The target was a DUF4440 domain-containing protein from Pseudomonas.

Target sequence: MLNAHVHLASCLERRRCEALLKSDQAELDLLLSPKLVYMHSTGVRDNKNSFLTKLADGSLKYLSLEFSQIGAQASDDSLIVTGLMTAKVLKAGQEKAVSSLFMTVWANEELAGGRRWRLFAHQGCPKV

Starting nanobody, numbered sequentially along the chain: EVQLVESGGGLVQAGGSLRLSCVASGIDLSNYMLAWYRQPPGNERDWVATIDGGKTEYADSVKGRFTVSRDNAKNTLYLQMNSLEPEDTATYYCWDFEEEIWGQGTLVTVSS

Predicted starting complex, target first:
């Protein structure tokens, strides 16, 4: 049975997936928390600004991206999401296939004019 | 203050149709993830349909019969319900995932 938290998580990860595929700077600016901690499955760290810069200058580009196996748990104003990322990325001109488990933390934060769920933390882990 | 107000419920014969409305104030619905839920008598609220941007999703029990949509000019979320069955009898609620608010609900009764 799909619970309410898993449904919300699936929708949020879809927003993230679409924004990443389009390198949509405006949508990502709204979707990412200013406090974002982004840990890639490779061990590379980004904050919001450095992650957005990589997408904007093309040093990181998602050619295909799918999130699956979504699980979720809520705590206060936070949602902990787990899943599987399957992607093809372009990095420094080289295509790479990536398959990694991830954990994201989403926080419901006050936006100008309203509230919005924002990506607060991301940890990737190579699938073994 | 953000408010959601549902309307359009009533008594309808099985096989009939209804359109529910959810009018919002205090927010622009075009930017929000929204859903319809329903609460059958004596039961918990069940998810019916979600709209997020141009994407829609439906519970298996209503696929092909119900359609969720929004009218940005009227700041209104709709649920078009066709081929109604007695099992669709419930109070229907509008839900805003971002503001985390419910409407007051509108009762739909489907008779045999």
């Amino acid at each position: 049975m799909l619970n309410a938290h898993v449904h919300l998580a699936s929708c949020l990860e879809r927003r993230r997936c679409e924004a990443l595929l389009k390198s949509d700077q405006a949508e990502l600016d709204l979707l990412l928390s200013p406090k974002l901690v982004y840990m890639h499955s490779t061990g590379v760290r980004d904050n919001k600004n450095s992650f957005l810069t990589k997408l904007a200058d093309g040093s990181l580009k998602y050619l295909s991206l799918e999130f699956s196996q979504i699980g979720a748990q809520a705590s206060d104003d936070s949602l902990i999401v787990t899943g599987l990322m399957t992607a093809k990325v372009l990095k420094a001109g080289q295509e790479k296939a990536v398959s990694s488990l991830f954990m994201t933390v989403w926080a419901n934060e006050e936006l100008a004019g309203g509230r919005r769920w924002r990506l607060f933390a991301h940890q990737g882990c190579p699938k073994v | 203050e953000v408010q959601l107000v549902e309307s359009g419920g009533g008594l309808v014969q099985a096989g009939g149709s209804l359109r529910l409305s959810c009018v919002a104030s205090g927010i622009d619905l075009s930017n929000y993830m929204l859903a319809w839920y329903r609460q059958p008598p004596g039961n918990e609220r069940d998810w019916v349909a979600t709209i997020d941007g141009g994407k829609t999703e439906y519970a298996d029990s209503v696929k092909g019969r119900f359609t969720v949509s929004r009218d940005n000019a009227k700041n209104t979320l709709y649920l078009q319900m066709n081929s109604l069955e007695p099992e669709d009898t419930a109070t229907y609620y509008c839900w805003d995932f971002e503001e985390e608010i419910w409407g007051q609900g509108t009762l739909v009764t489907v008779s045999s």

Every structure and binding outcome described here was computed, not measured.

The first candidate, K55R+E98K+E100K, ranked far lower than the starting nanobody. It could not be placed reliably on the target. Originally, K55 in CDR2 paired with target E18, while E98 and E100 in CDR3 formed salt bridges with target R15 and R115. Reversing both CDR3 charges may have made the arginine-rich surface repulsive.

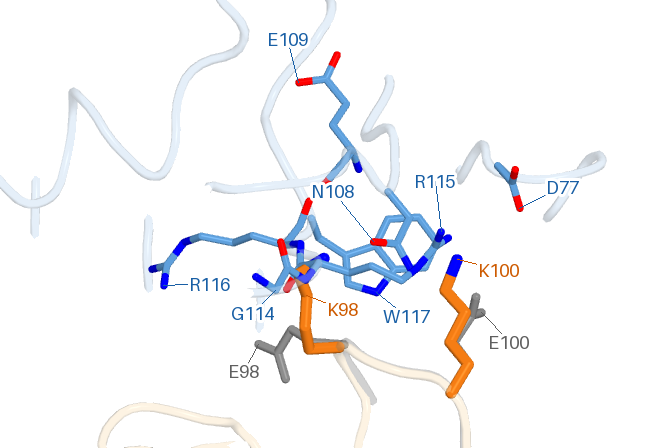
E98K+E100K overlaid on the earlier pose near target D77, R115 and R116, with old side chains gray, new ones orange and target residues blue. In every panel, a dashed line is a polar contact in that particular model; the text follows the consensus of the predictions, so the two can differ.

Y32L+F97V+E98L was strongly disfavored by the calculation. Y32 in CDR1 had only grazed the target, but F97 in CDR3 had rested against target L8. Shrinking F97 while removing the E98 salt bridge may explain why no dependable pose emerged.

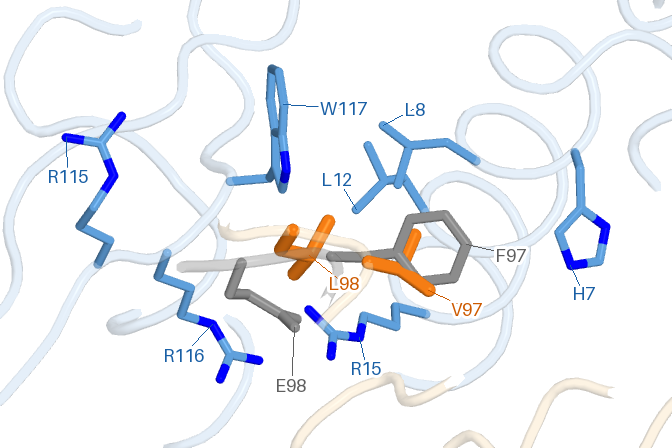
F97V+E98L overlaid on the earlier pose beside target L8, R15 and W117.

With Y32M+F97S+E99Y, the modelled interface deteriorated sharply. M32 made no lasting contact, and Y99 in CDR3 lay against target R115 without the hydrogen bond E99 had made. S97 kept its backbone hydrogen bond to target W117 but lost L8. Despite new hydrophobic contacts elsewhere, binder M33, D52 and E98 all lost interactions with target R15, suggesting a shifted fit.

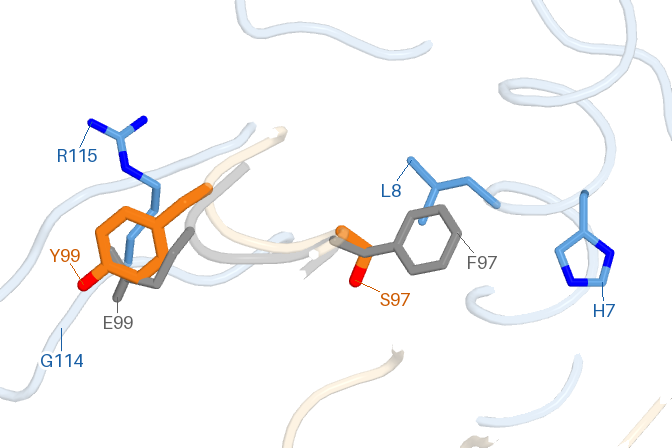
F97S+E99Y near target L8 and R115.

N31D+M33I+E98F ranked higher and became the running best. In CDR1, N31 had merely brushed target R15 and R116, whereas D31 formed salt bridges with both and a backbone hydrogen bond to R15. I33 exchanged target L8 for L12 while retaining C11 and R15. F98 gave up the R15 salt bridge, kept the backbone bond to target N108, and nestled against R115, R116 and W117. Plausibly, D31 took over the charge pairing while the ring covered more surface, although the contributions could not be separated.

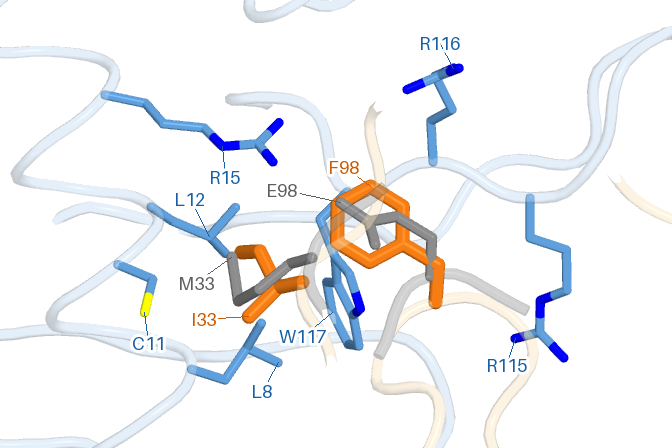
M33I+E98F among target C11, L12, R15, R116 and W117.

Y32K+F98D+E100R ranked about level with the running best, which was retained. K32 preserved the hydrogen bond that Y32 had by then acquired to the target R115 backbone. D98 kept its backbone bond but lost the ring's packing, and binder E57 lost its salt bridge to target R14. Whereas E100 had paired with R115 uncomfortably near target D77, R100 paired with D77 and bonded to the D76 backbone. Gains and losses may have cancelled.

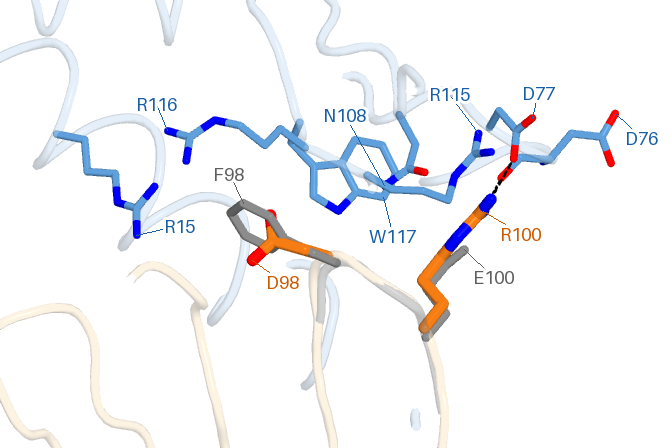
F98D+E100R near target D76, D77, N108 and R115.

I27E+I33V+T50S was expected to be a much weaker binder. No trustworthy complex was predicted. I27 in CDR1 and T50 in CDR2 had been marginal contacts, so one suspect was the shorter V33, which might not fill the space against target C11, L12 and R15.

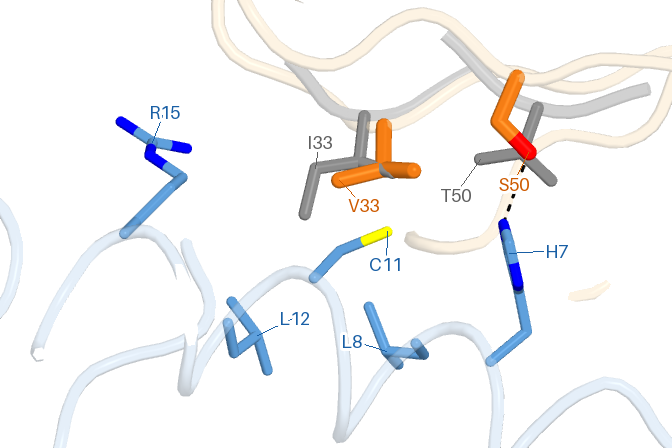
I33V+T50S beside target H7, C11, L12 and R15.

The calculation heavily disfavored D31E+K55R+F97I. Its placement was uncertain, although each mutation preserved charge or hydrophobicity. Longer side chains may have upset the pairing of D31 with target R15 and R116, or of K55 with E18. Branched isoleucine may also have fitted target A4 and L8 less well than the flat F97 ring.

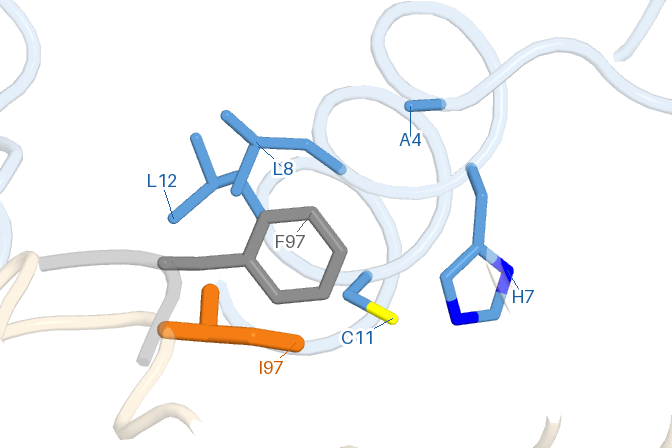
F97I near target A4, H7 and L8.

Y32L+D52G+E99S ranked far below the running best. D52 in CDR2 had touched target C11 and formed a salt bridge with R15, neither of which glycine could readily reproduce. Y32 and E99 had both bonded to the target R115 backbone. Disturbing the helix and loop contacts together may have left the binder without a settled position.

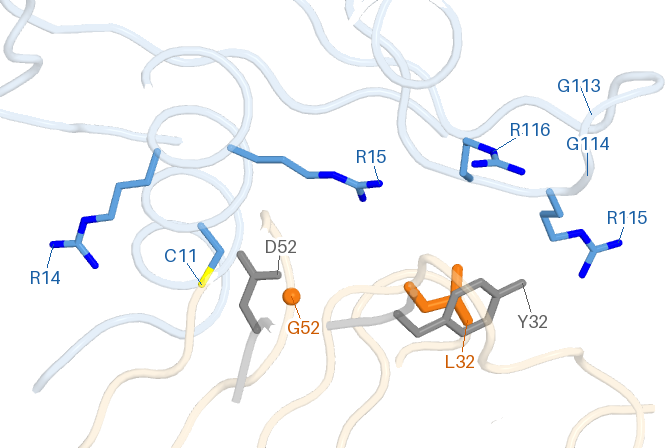
Y32L+D52G near target C11, R15 and R115.

Y32N+F97R+F98V was computed to be highly unfavorable. The prediction offered no credible pose. Besides shortening the hydrogen-bonding Y32, it removed both CDR3 phenylalanines, introducing a charge where F97 had met nonpolar target A4 and L8. That seemed a poor chemical match.

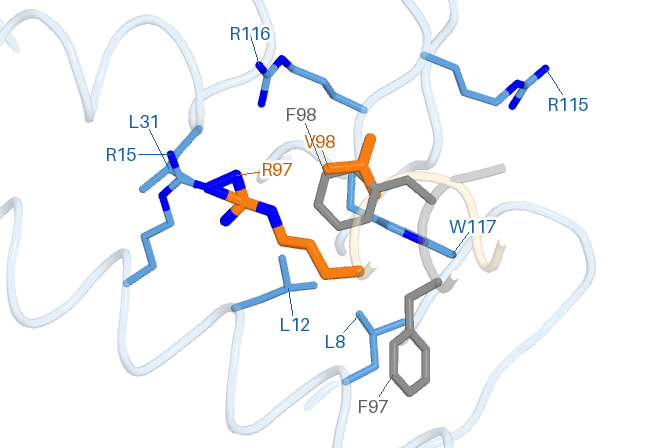
F97R+F98V beside target L8, L12, R116 and W117.

The modelled interface deteriorated greatly with D31Q+F98M+E99I. Glutamine lacked the charge D31 had offered target R15 and R116, methionine replaced the ring beside W117, and isoleucine had no polar group for the R115 backbone. Any of these could have contributed to the uncertain docking.

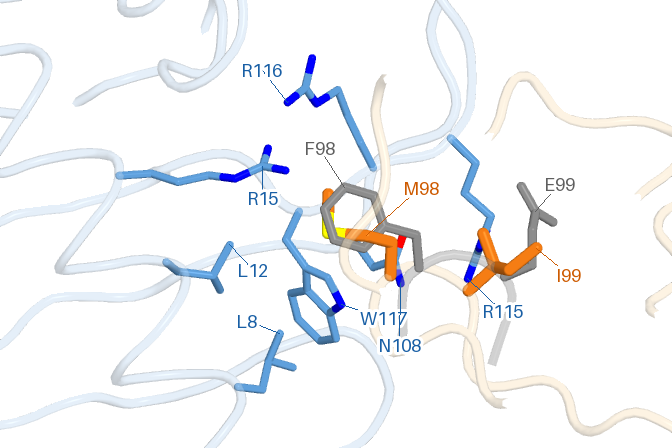
F98M+E99I near target N108, R115, R116 and W117.

I33F+K55R+F97L also ranked much lower. With no reliable pose, the cause remained speculative. F33 may have crowded target C11 and L12, R55 may have suited the neighboring target R14 less well than lysine, and L97 offered less surface to A4 and L8.

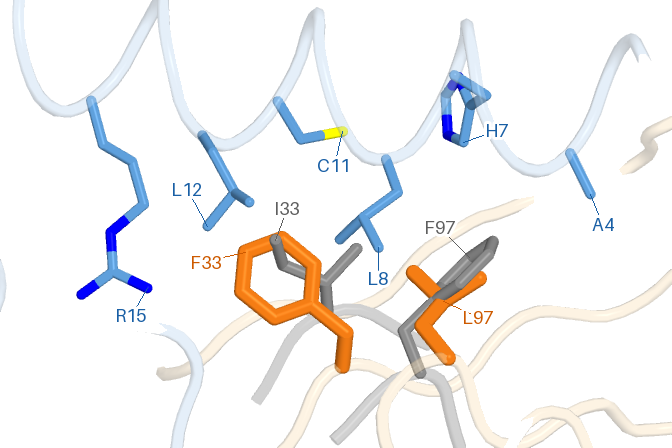
I33F+F97L along target A4, L8, C11 and L12.

For I27N+Y32F+E100R, a far weaker binder was expected. N27 remained peripheral, and R100 again paired with target D77. Without its hydroxyl, however, F32 lost the bond to the target R115 backbone and lay against L8, L12 and W117. Binder D31 lost its links to target R15 and R116. This apparent rearrangement of CDR1 probably outweighed the new contacts.

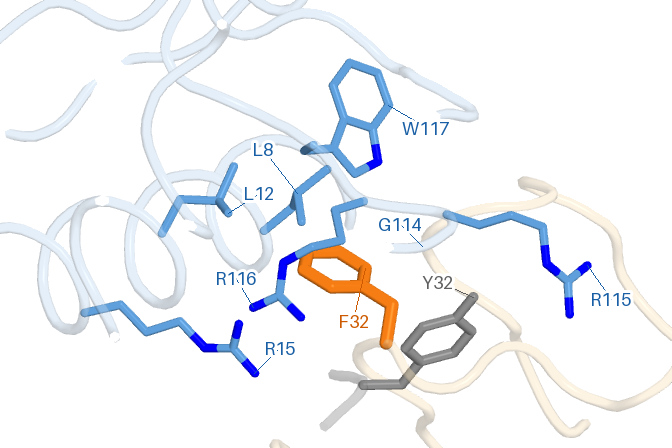
Y32F among target L8, L12, R15 and W117.

D52T+F97W+E99L was computed to be very unfavorable. Its binding position was unresolved. Threonine removed the charge facing target R15, and leucine removed the polar group near the R115 backbone. Tryptophan kept position 97 aromatic but may have been too bulky beside target A4 and L8.

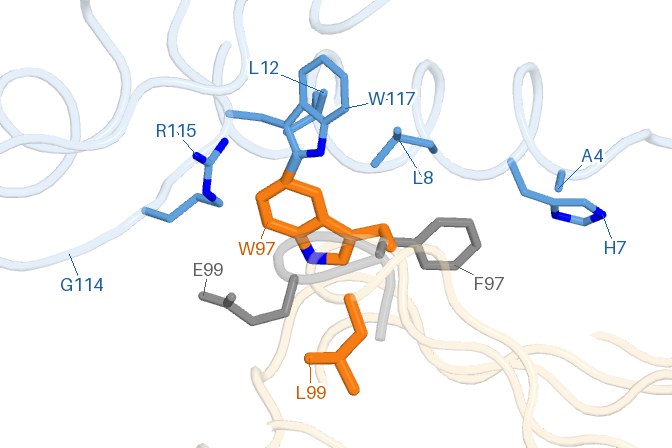
F97W+E99L near target A4, L8 and R115.

With D31F+D52M+F98L, the candidate ranked far lower. Both aspartates that had paired with target R15 became hydrophobic, and the ring beside R116 and W117 became a smaller leucine. Leaving R15 without those partners may explain the lack of a convincing complex.

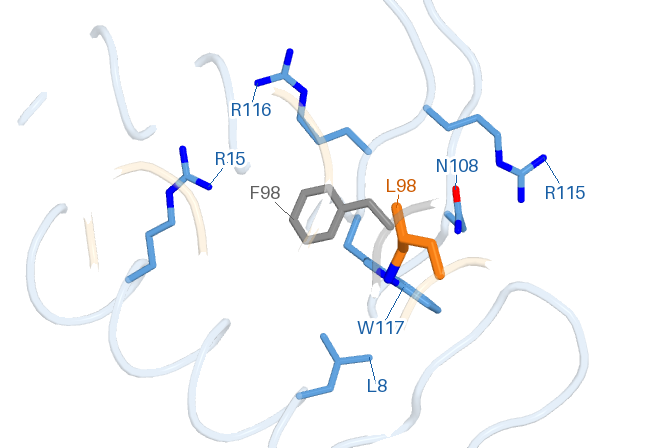
F98L near target R15, R116 and W117.

G53R+E99Q+E100R was favored by the calculation and became the running best. G53 in CDR2 had made no stable contact, but R53 lay along target R15 and formed a salt bridge with E27, despite the positive charges nearby. Q99 kept the contacts of E99 with target R115, suggesting that no charge was needed there. R100 traded the R115 salt bridge for one with D77, bonded to the D76 backbone and touched N108. Meanwhile, binder Y32 switched its hydrogen bond to the target G113 backbone, and F98 reached L12. Since E100R had also appeared in level and much lower-ranking candidates, it could not be credited alone.

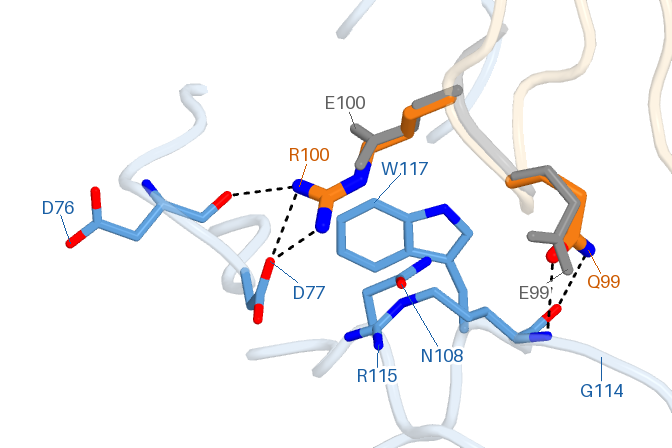
E99Q+E100R near target D76, D77, N108 and R115.

D31W+Y32S+Q99W ranked lower, leaving the running best unchanged. W31 kept the backbone bond to target R15 and reached L30, but lost the salt bridges to R15 and R116. S32 lost the tyrosine's contacts with target G113 and R116, while W99 lay against G114 and R115 without a hydrogen bond. The added hydrophobic contact apparently did not repay these losses.

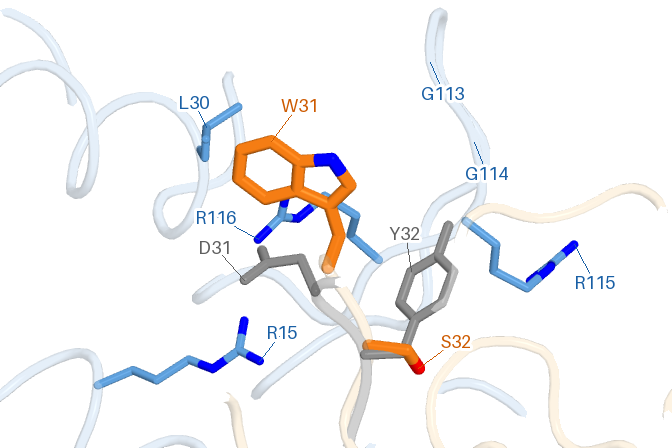
D31W+Y32S near target R15, L30, G113 and R116.

The best design overall carried N31D+M33I+G53R+E98F+E99Q+E100R. It ranked far higher than the starting nanobody, and its interface was predicted with confidence.

Final sequence: EVQLVESGGGLVQAGGSLRLSCVASGIDLSDYILAWYRQPPGNERDWVATIDRGKTEYADSVKGRFTVSRDNAKNTLYLQMNSLEPEDTATYYCWDFFQRIWGQGTLVTVSS

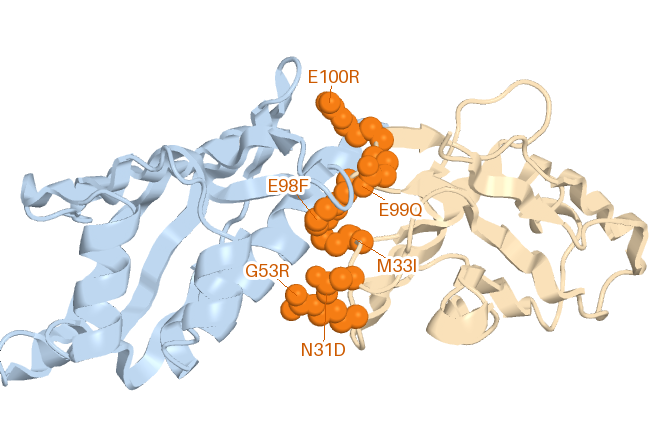
The final complex, with the target pale blue, the binder pale orange and side chains differing from the start as orange spheres.

Because mutations always came in groups, preferences at single positions remained inferences. The predictions favored acidic binder residues facing the target's arginines: D31 for R15 and R116, D52 for R14 and R15, and E57 for R14. Basic residues suited sites with an acidic partner in reach: R53 for target E27, K55 for E18, and R100 for D77.

A hydrophobic center was also favored, with binder I33 against target C11 and L12, framework W47 against H7, F97 against A4 and L8, and F98 against L12 and R115 through W117. Position 98 seemed more tolerant than 97, since a candidate with aspartate there held level. Hydrogen-bonding side chains, Y32 and Q99, suited the backbone of the target loop from G113 to R115.

The predictions argued against removing the charge of binder D31 or D52, resizing I33, or making positions 32 and 99 hydrophobic. Every candidate that replaced F97 or carried K55R ranked far lower, so even conservative mutations there looked risky.